Notebook: a nanobody on the helical face of an A/B barrel protein

The surface under the binder is mostly helix. Leu63, Glu64, Ala67, Thr68, Leu73 and Ile76 give it greasy patches beside a polar edge, His69 and Pro70 sit nearby, and Lys80 and Arg86 add positive charge at the far end. It belongs to the stress-response A/B barrel domain-containing protein from Nautiliaceae. The binder is a nanobody, and its residues are numbered sequentially along the chain, not by an antibody scheme.

Target sequence: MIKHVVIFKTQKNAPLNEFKKRIEDLKIYIKEIKSIEVGIDIRFDKNPSDFCVITKVENIKDLEIYATHPKHLEVIEFIKPYIKERCVVDYEK
Starting binder sequence: QVQLVESGGGSAQPGGSLRLSCAVSGSGFYYVTMGWFRQAPGKQRELVARIIVADGEINYADSVKGRFTISRDNGWNTVYLQSNSLKPEDSAVYYCNVKAYDERTLDVDDYWGQGTQVTVSS

This is the structural model for those sequences.
Amino acid sequence: MIKHVVIFKTQKNAPLNEFKKRIEDLKIYIKEIKSIEVGIDIRFDKNPSDFCVITKVENIKDLEIYATHPKHLEVIEFIKPYIKERCVVDYEK
Amino acid sequence: QVQLVESGGGSAQPGGSLRLSCAVSGSGFYYVTMGWFRQAPGKQRELVARIIVADGEINYADSVKGRFTISRDNGWNTVYLQSNSLKPEDSAVYYCNVKAYDERTLDVDDYWGQGTQVTVSS
Repeated sequence: MIKHVVIFKTQKNAPLNEFKKRIEDLKIYIKEIKSIEVGIDIRFDKNPSDFCVITKVENIKDLEIYATHPKHLEVIEFIKPYIKERCVVDYEK
Repeated sequence: QVQLVESGGGSAQPGGSLRLSCAVSGSGFYYVTMGWFRQAPGKQRELVARIIVADGEINYADSVKGRFTISRDNGWNTVYLQSNSLKPEDSAVYYCNVKAYDERTLDVDDYWGQGTQVTVSS
């Protein structure tokens, strides 16, 4: 199993709850997603990130299918104008 | 940067065949689709054939269905167009196309080769 963890910083006006809904709904369309969760920051530390996406897939091939899936790319197009920074870690679990 | 280099164009007689190749290079991208477009003088560029990388689904223009076959190597370093039963109306500049996703910038862009001429005599 692969955990794909992405952390984003956004513009202040980003509609984070809409991001959460659209991203988590990808599980409906993309069978390779074993689990997907969006976390929205609640602590507001010094220079925090704004939200994260945690996606579990079977293997690297399924990660590539997820990444290039038309439904995923639609969501990416929606969020992109709001994104300032992106960090990622992929690890085996 | 994704770079595309076409080869295999040239002249053919009606009913003949040509095999087009496109060498694909670049790093840091997920490939979304790979395919071929063509453009005849005075006409808009049109899709000929496309492979969706994730699932291998292939789309052909109706005008080439049953005559042309798109394929690729296992590593997606080369995409091919086998063009059989050629007709004068297949004469055009053929362009290799790759749609690629850069996960770091969140960009999805189309990349194009310089084109290779196919000429089918009448």

Structures and binding changes here are all computed predictions; no experiment has confirmed them.

In the starting model, binder Tyr30 (CDR1) lies against target Glu64, Ala67 and Thr68, Val32 (CDR1) touches Thr68 and Leu73, and Ala54 (CDR2) meets Ile65. In CDR3, Tyr101 covers Ala67, Leu73 and Ile76, Glu103 forms a salt bridge with Arg86 and hydrogen bonds to His4 and Arg86, Leu106 rests on Ile76, Lys80 and Ile83, and Asp107 forms a salt bridge with Lys80. This is the first parent sequence.

1. Mutant M34I. Taken on its own, this CDR1 substitution appears to be binding-neutral in the prediction, and the parent sequence stays. Neither Met34 nor Ile34 has a steady contact with the target. Exchanging one nonpolar side chain for another away from the interface probably changes little.

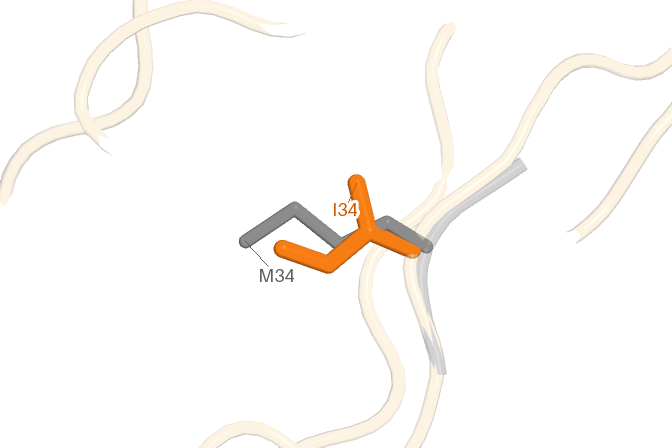
Close-up of M34I, with the old side chain in gray and the new one in orange; target residues would be blue, but none is close enough to be drawn. Here and below, any dashes link polar atoms that lie close in one sampled model; some don't hold up in repeat predictions, and the text doesn't count them.

2. Mutant Y30L + E103T + L106Y + D107E. In this variant the bond with the target is predicted to be far weaker than in the parent sequence, which is kept. The parent's contacts run from Glu64, Ala67 and Thr68 under Tyr30 to Arg86 and Lys80 under CDR3. The mutant has no reliable predicted pose, so its new contacts cannot be read. One plausible contributor is E103T, which removes the negative charge facing Arg86, but the four substitutions are not separated.

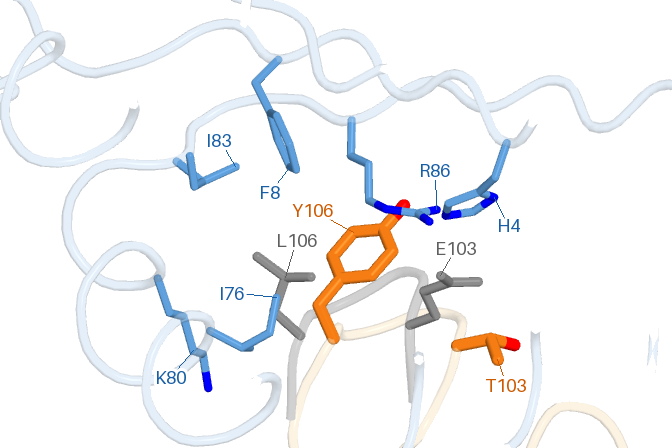
Close-up of L106Y and E103T, laid onto the parent's pose, with target His4, Phe8, Ile76, Lys80, Ile83 and Arg86.

3. Mutant Y30R + Y101L + R104E + D107S. The binder with these substitutions is predicted to underperform the parent sequence, which remains in place. Arg30 gains a salt bridge with Glu64 but gives up the packing of Tyr30 on Ala67 and Thr68. Leu101 keeps only Ile76, and Ser107 replaces a salt bridge to Lys80 with a hydrogen bond. Glu103 also loses its hydrogen bonds to His4 and Arg86, while residue 104 has little contact either way. The smaller nonpolar surface at 101 may contribute to the loss.

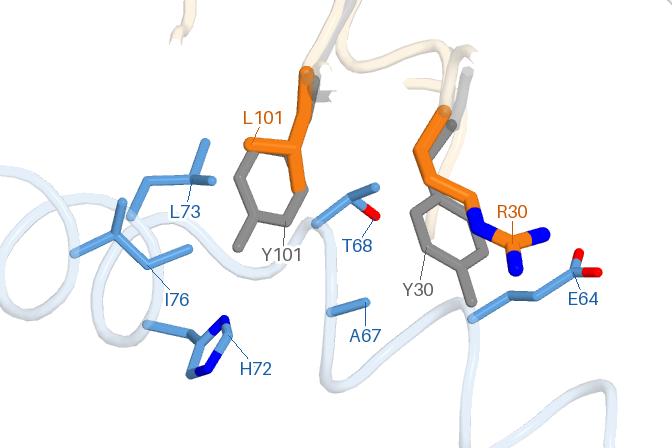
Close-up of Y30R and Y101L, with target Glu64, Ala67, Thr68, His72, Leu73 and Ile76.

4. Mutant Y30F + A54Y + L106M + D107N. Taken together, these substitutions appear to favor binding in the prediction, and the mutant becomes the new parent sequence. Phe30 keeps the Tyr30 contacts. Tyr54 leaves Ile65 for His69 and Pro70, and Met106 reaches Phe8, Ile79 and Arg86 as well as the old Leu106 partners. Asn107 holds Lys80 by a hydrogen bond instead of a salt bridge, and Tyr101 loses Ala67. The larger side chains at 54 and 106 may supply the gain, though neither is tested alone.

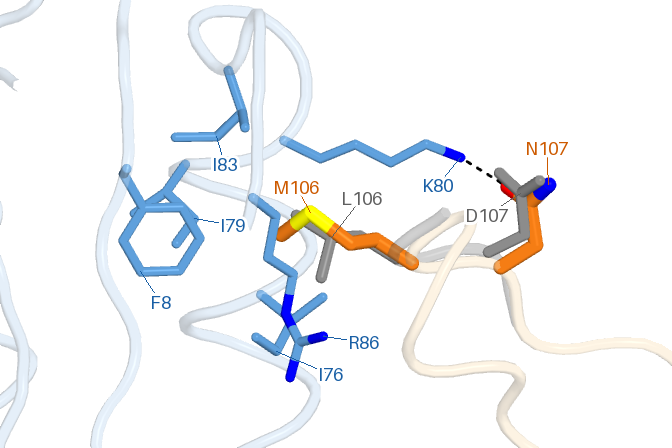
Close-up of L106M and D107N, with target Phe8, Ile76, Ile79, Lys80, Ile83 and Arg86.

5. Mutant F30Y + Y54W + R104Y + T105M. In this variant the bond with the target is predicted to be far weaker than in the parent sequence, which carries on. In the parent, Phe30 covers Glu64, Ala67 and Thr68, and Tyr54 covers His69 and Pro70; Arg104 and Thr105 only graze Arg86 and Lys80. The model offers no trustworthy placement for the mutant. Positions 30 and 54 both stay aromatic, so loss of aromaticity cannot be the explanation, and the contacts do not supply another.

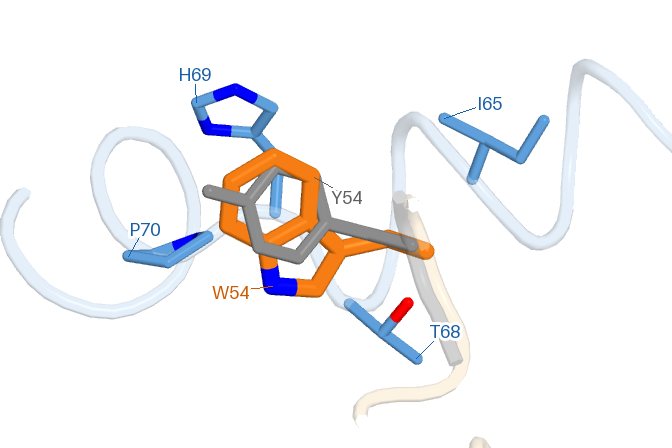
Close-up of Y54W, laid onto the parent's pose, with target Ile65, Thr68, His69 and Pro70.

6. Mutant N107T. The binder with this single CDR3 substitution is predicted to match the parent sequence, which is retained. Asn107 hydrogen-bonds to Lys80, whereas Thr107 makes only slight contact with it. Meanwhile the backbone of Met106 gains a hydrogen bond to Lys80, and the backbone of Glu103 loses one to Arg86. The polar contact gained nearby may offset part of what is lost.

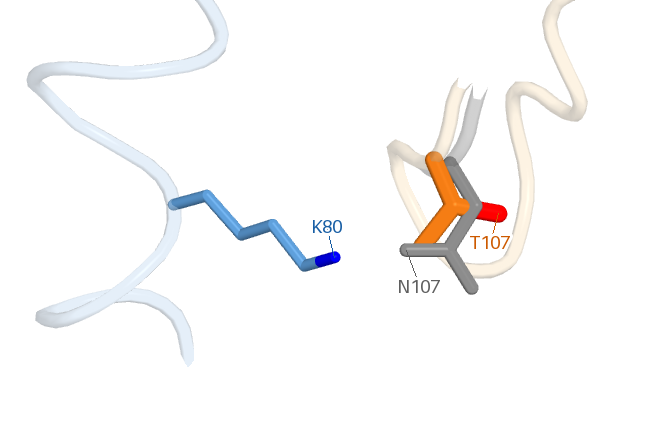
Close-up of N107T, with target Lys80.

7. Mutant Y31L + V32D + Y54V + Y101I. Taken together, these substitutions appear to disfavor binding strongly in the prediction, so the parent sequence is unchanged. Before the change, Val32 touches Thr68 and Leu73, Tyr54 covers His69 and Pro70, Tyr101 covers Leu73 and Ile76, and Tyr31 is only near Thr68. No dependable pose emerges afterwards. Putting a charged Asp at 32, beside nonpolar Leu73, is a likely handicap, but three other changes come with it.

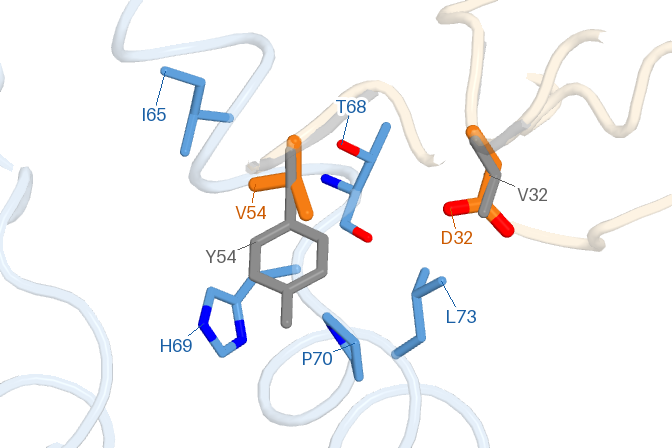
Close-up of Y54V and V32D, laid onto the parent's pose, with target Ile65, Thr68, His69, Pro70 and Leu73.

8. Mutant V32A + T33N + Y54S + N107D. In this variant the bond with the target is predicted to be far weaker than in the parent sequence, which is kept. Here the pose can be read. Ala32 is left with faint contact to Thr68 and Leu73, and Ser54 with faint contact to the residues around His69 and Pro70. Asp107 restores a salt bridge with Lys80 and Tyr101 regains Ala67, yet the prediction still falls. Smaller side chains at 32 and 54 probably leave too little packing; residue 33 has no steady contact in either form.

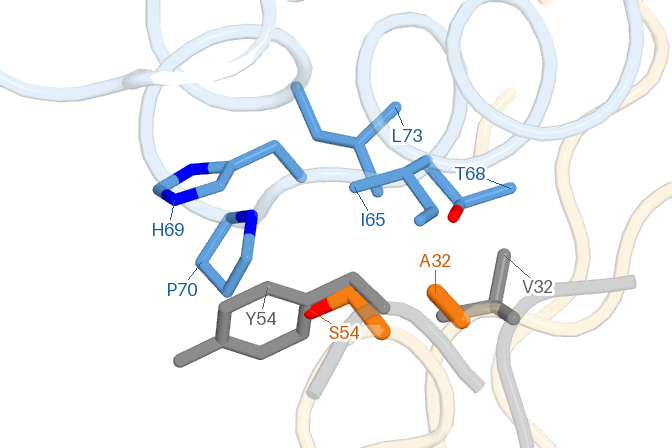
Close-up of Y54S and V32A, with target Ile65, Thr68, His69, Pro70 and Leu73.

9. Mutant T33S + D55S + K99L + D109Y. The binder with these substitutions is predicted to outbind the parent sequence and takes its place. None of the four residues has a steady target contact before or after. The differences lie elsewhere: Val53 now packs against Glu64, and the backbone of Met106 hydrogen-bonds to Lys80, while Met106 loses its packing on Arg86. The gain may therefore be indirect, and the contacts do not show which substitution matters.

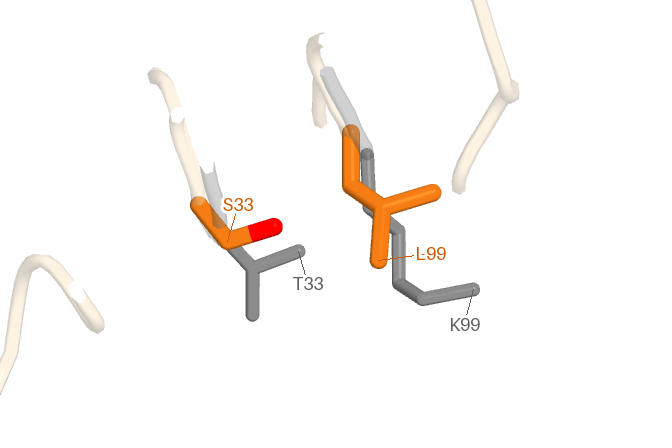
Close-up of T33S and K99L; no target residue is close enough to be drawn.

10. Mutant F30T + Y54N + Y101W + E103L. Taken together, these substitutions appear to disfavor binding strongly in the prediction, and the parent sequence stands. It has Phe30 on Leu63, Glu64 and Ala67, Tyr54 on Ile65, His69 and Pro70, Tyr101 on Leu73 and Ile76, and Glu103 paired with Arg86. The mutant's pose is too uncertain to interpret. Replacing Glu103 with uncharged Leu removes the partner for Arg86, one likely cost among several possible ones.

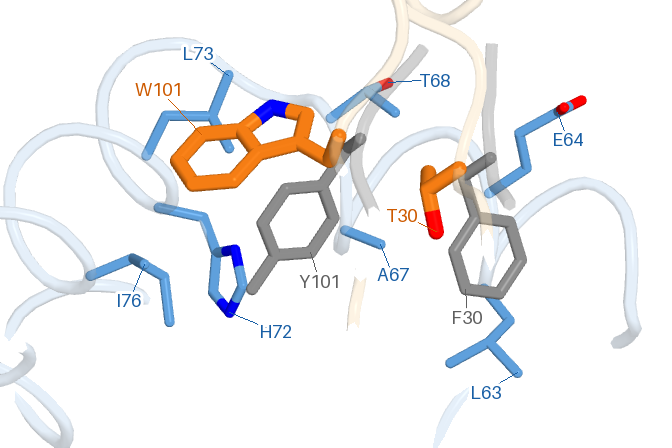
Close-up of Y101W and F30T, laid onto the parent's pose, with target Leu63, Glu64, Ala67, Thr68, His72, Leu73 and Ile76.

11. Mutant F30Y + V53W + Y54R + N107Q. In this variant the bond with the target is predicted to be far weaker than in the parent sequence, which stays in use. The parent packs Phe30 on Leu63, Glu64 and Ala67, Val53 on Glu64, and Tyr54 on Ile65, His69 and Pro70, while Asn107 hydrogen-bonds to Lys80. The mutant's placement is unreliable. Y54R trades an aromatic ring for a charged chain beside Ile65 and Pro70, which may hurt, but its share is unknown.

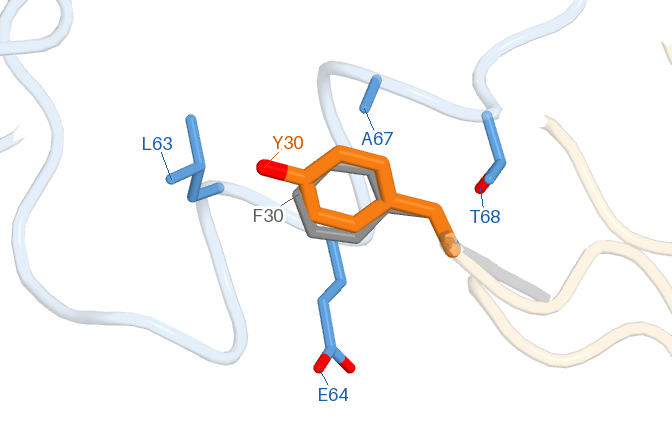
Close-up of F30Y, with target Leu63, Glu64, Ala67 and Thr68.

12. Mutant F30R. The binder with this single substitution is predicted to underperform the parent sequence by a large margin, and the parent is kept. Arg30 still packs on Glu64 and Ala67 and adds a salt bridge with Glu64, but contact with Leu63 disappears, as does Val53's packing on Glu64. The new charge pair evidently does not compensate in the model, perhaps because a charged side chain suits the nonpolar part of this patch less well than Phe.

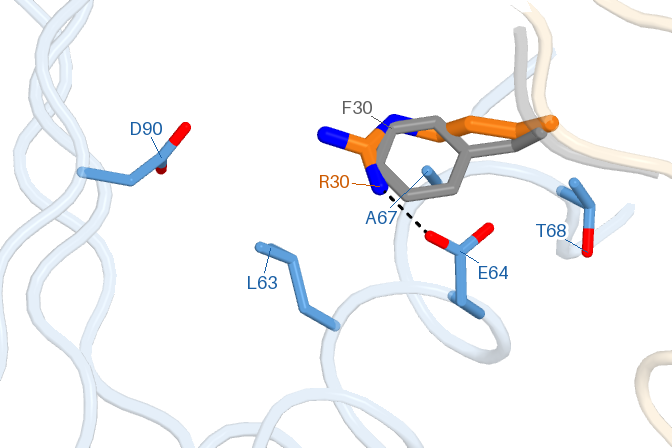
Close-up of F30R, with target Leu63, Glu64, Ala67, Thr68 and Asp90.

13. Mutant Y54S + T105S + N107D + Y109D. Taken together, these substitutions appear to disfavor binding strongly in the prediction, and the parent sequence remains. Ser54 keeps Ile65 but loses His69 and Pro70. Asp107 forms a salt bridge with Lys80, yet the Met106 backbone hydrogen bond to Lys80 and the Val53 packing on Glu64 both vanish. Residue 105 barely changes, and 109 has no steady contact. The small Ser at 54 probably costs packing, though the loss cannot be assigned to it alone.

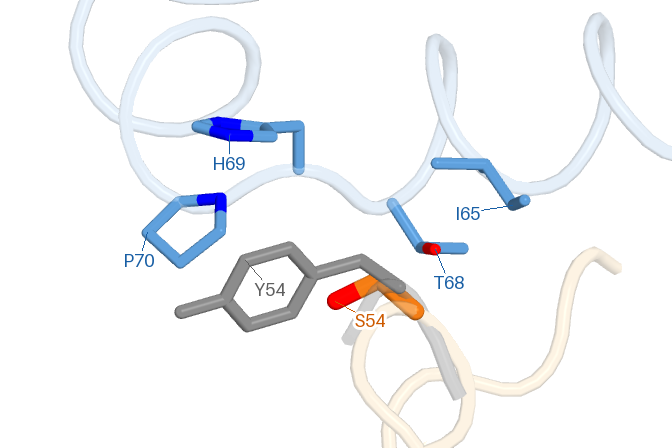
Close-up of Y54S, with target Ile65, Thr68, His69 and Pro70.

14. Mutant Y31R + V32T + Y101W + T105F. In this variant the bond with the target is predicted to be far weaker than in the parent sequence, which is not replaced. In the parent, the backbone of Tyr31 hydrogen-bonds to Glu64, Val32 packs on Thr68, Tyr101 lies on Leu73 and Ile76, and Thr105 sits at the margin of Lys80. The model finds no convincing pose for the mutant. Arg31 could in principle attract Glu64, so charge offers no simple reason for the loss, and the contacts leave it unexplained.

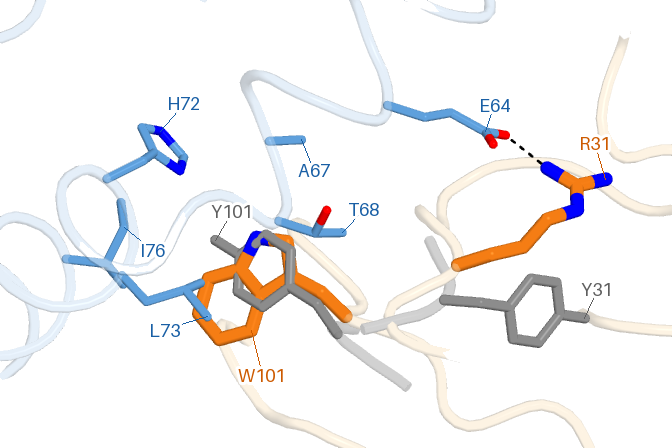
Close-up of Y101W and Y31R, with target Glu64, Ala67, Thr68, His72, Leu73 and Ile76.

15. Mutant F30L + Y31F + Y54R + Y101F. The binder with these substitutions is predicted to underperform the parent sequence by a large margin, and the parent holds. Its Phe30, Tyr54 and Tyr101 cover Leu63 to Ala67, Ile65 to Pro70, and Leu73 with Ile76, respectively, and the Tyr31 backbone hydrogen-bonds to Glu64. Again the mutant's pose cannot be trusted. Losing aromatic rings at 30 and 54 may weaken the packing, but the separate effects remain hidden.

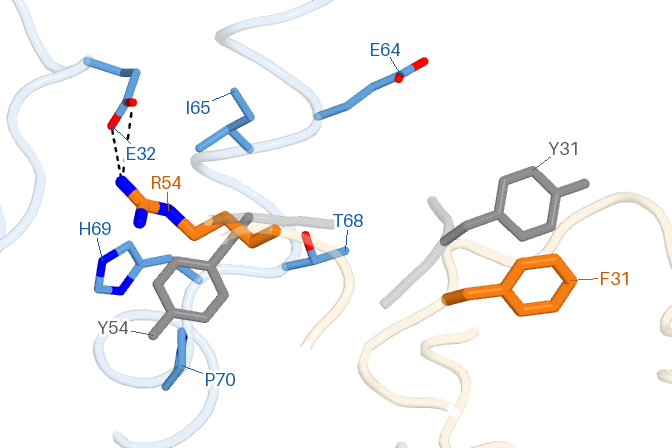
Close-up of Y54R and Y31F, with target Glu32, Glu64, Ile65, Thr68, His69 and Pro70.

16. Mutant Y31H. Taken on its own, this CDR1 substitution appears to favor binding in the prediction, and the mutant becomes the parent sequence. The backbone hydrogen bond from residue 31 to Glu64 is kept, and His31 adds another hydrogen bond to Glu64. Phe30 also gains packing on Thr68. A polar His beside an acidic residue is a sensible match and probably accounts for some of the gain.

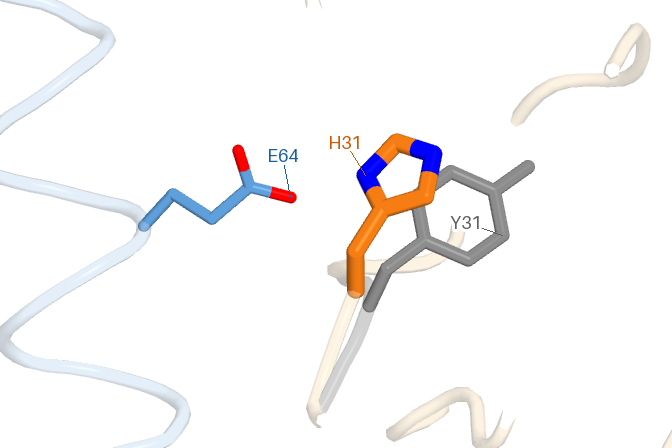
Close-up of Y31H, with target Glu64.

17. Mutant F30I + Y54R + Y101T + E103D. In this variant the bond with the target is predicted to be far weaker than in the parent sequence, which is kept. The parent has Phe30 on Leu63, Glu64, Ala67 and Thr68, Tyr54 on His69 and Pro70, Tyr101 on Leu73 and Ile76, and Glu103 in its salt bridge with Arg86. The mutant yields no firm pose. Asp103 keeps the negative charge, so the loss more likely involves the three aromatic positions, though this is not isolated.

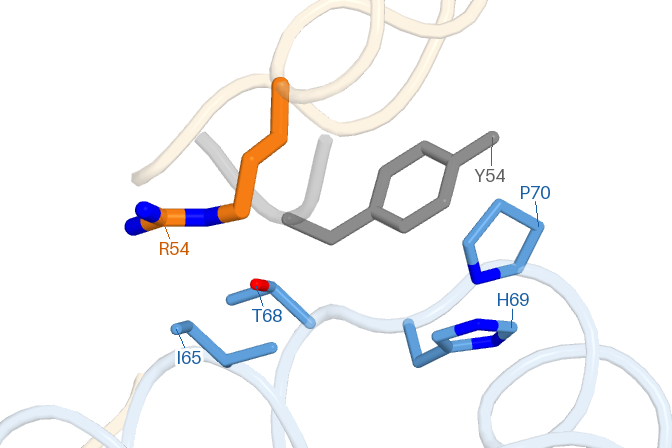
Close-up of Y54R, with target Ile65, Thr68, His69 and Pro70.

The best design overall is the Y31H mutant, predicted to bind far better than the starting binder. It differs from the start by Y30F, Y31H, T33S, A54Y, D55S, K99L, L106M, D107N and D109Y.

Final binder sequence: QVQLVESGGGSAQPGGSLRLSCAVSGSGFFHVSMGWFRQAPGKQRELVARIIVYSGEINYADSVKGRFTISRDNGWNTVYLQSNSLKPEDSAVYYCNVLAYDERTMNVYDYWGQGTQVTVSS

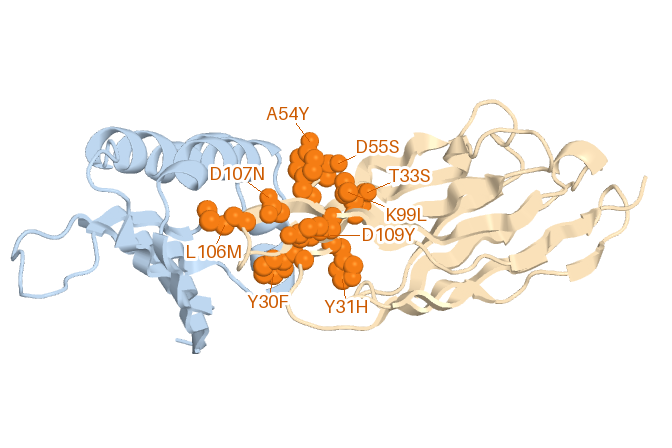
The whole final complex, with the target in pale blue, the binder in pale orange, and the side chains that differ from the start as orange spheres.

What this target wants from a binder

The predictions favor an aromatic side chain at binder position 30, against Leu63, Glu64, Ala67 and Thr68. Phe is the best choice seen; Arg is strongly disfavored even alone, despite its salt bridge. Next to it, His31 suits Glu64, the clearest single gain. Val32 is worth keeping, since Ala, Asp and Thr appear only in losing combinations.

Tyr54 is favored over His69 and Pro70, and Tyr101 over Leu73 and Ile76. Every replacement of either Tyr comes in a losing group, so caution is justified, but no single replacement is proven harmful. At the charged end, Glu103 is the natural partner for Arg86, and Met106 offers nonpolar reach around Ile76, Ile79 and Ile83. Position 107 is more forgiving: Asn hydrogen-bonds to Lys80, yet Thr is predicted to do as well, and restoring the Asp salt bridge does not rescue the mutants that carry it.

The predictions therefore advise against trading packing for charge on the helical patch, shrinking the side chains at 32 and 54, or changing several contact residues at once. Residues without target contact can still matter, as the gain from T33S + D55S + K99L + D109Y suggests, although the responsible change is unknown. One loose end is framework Arg72, which lies near target Lys61 with the same charge; no mutant tests it.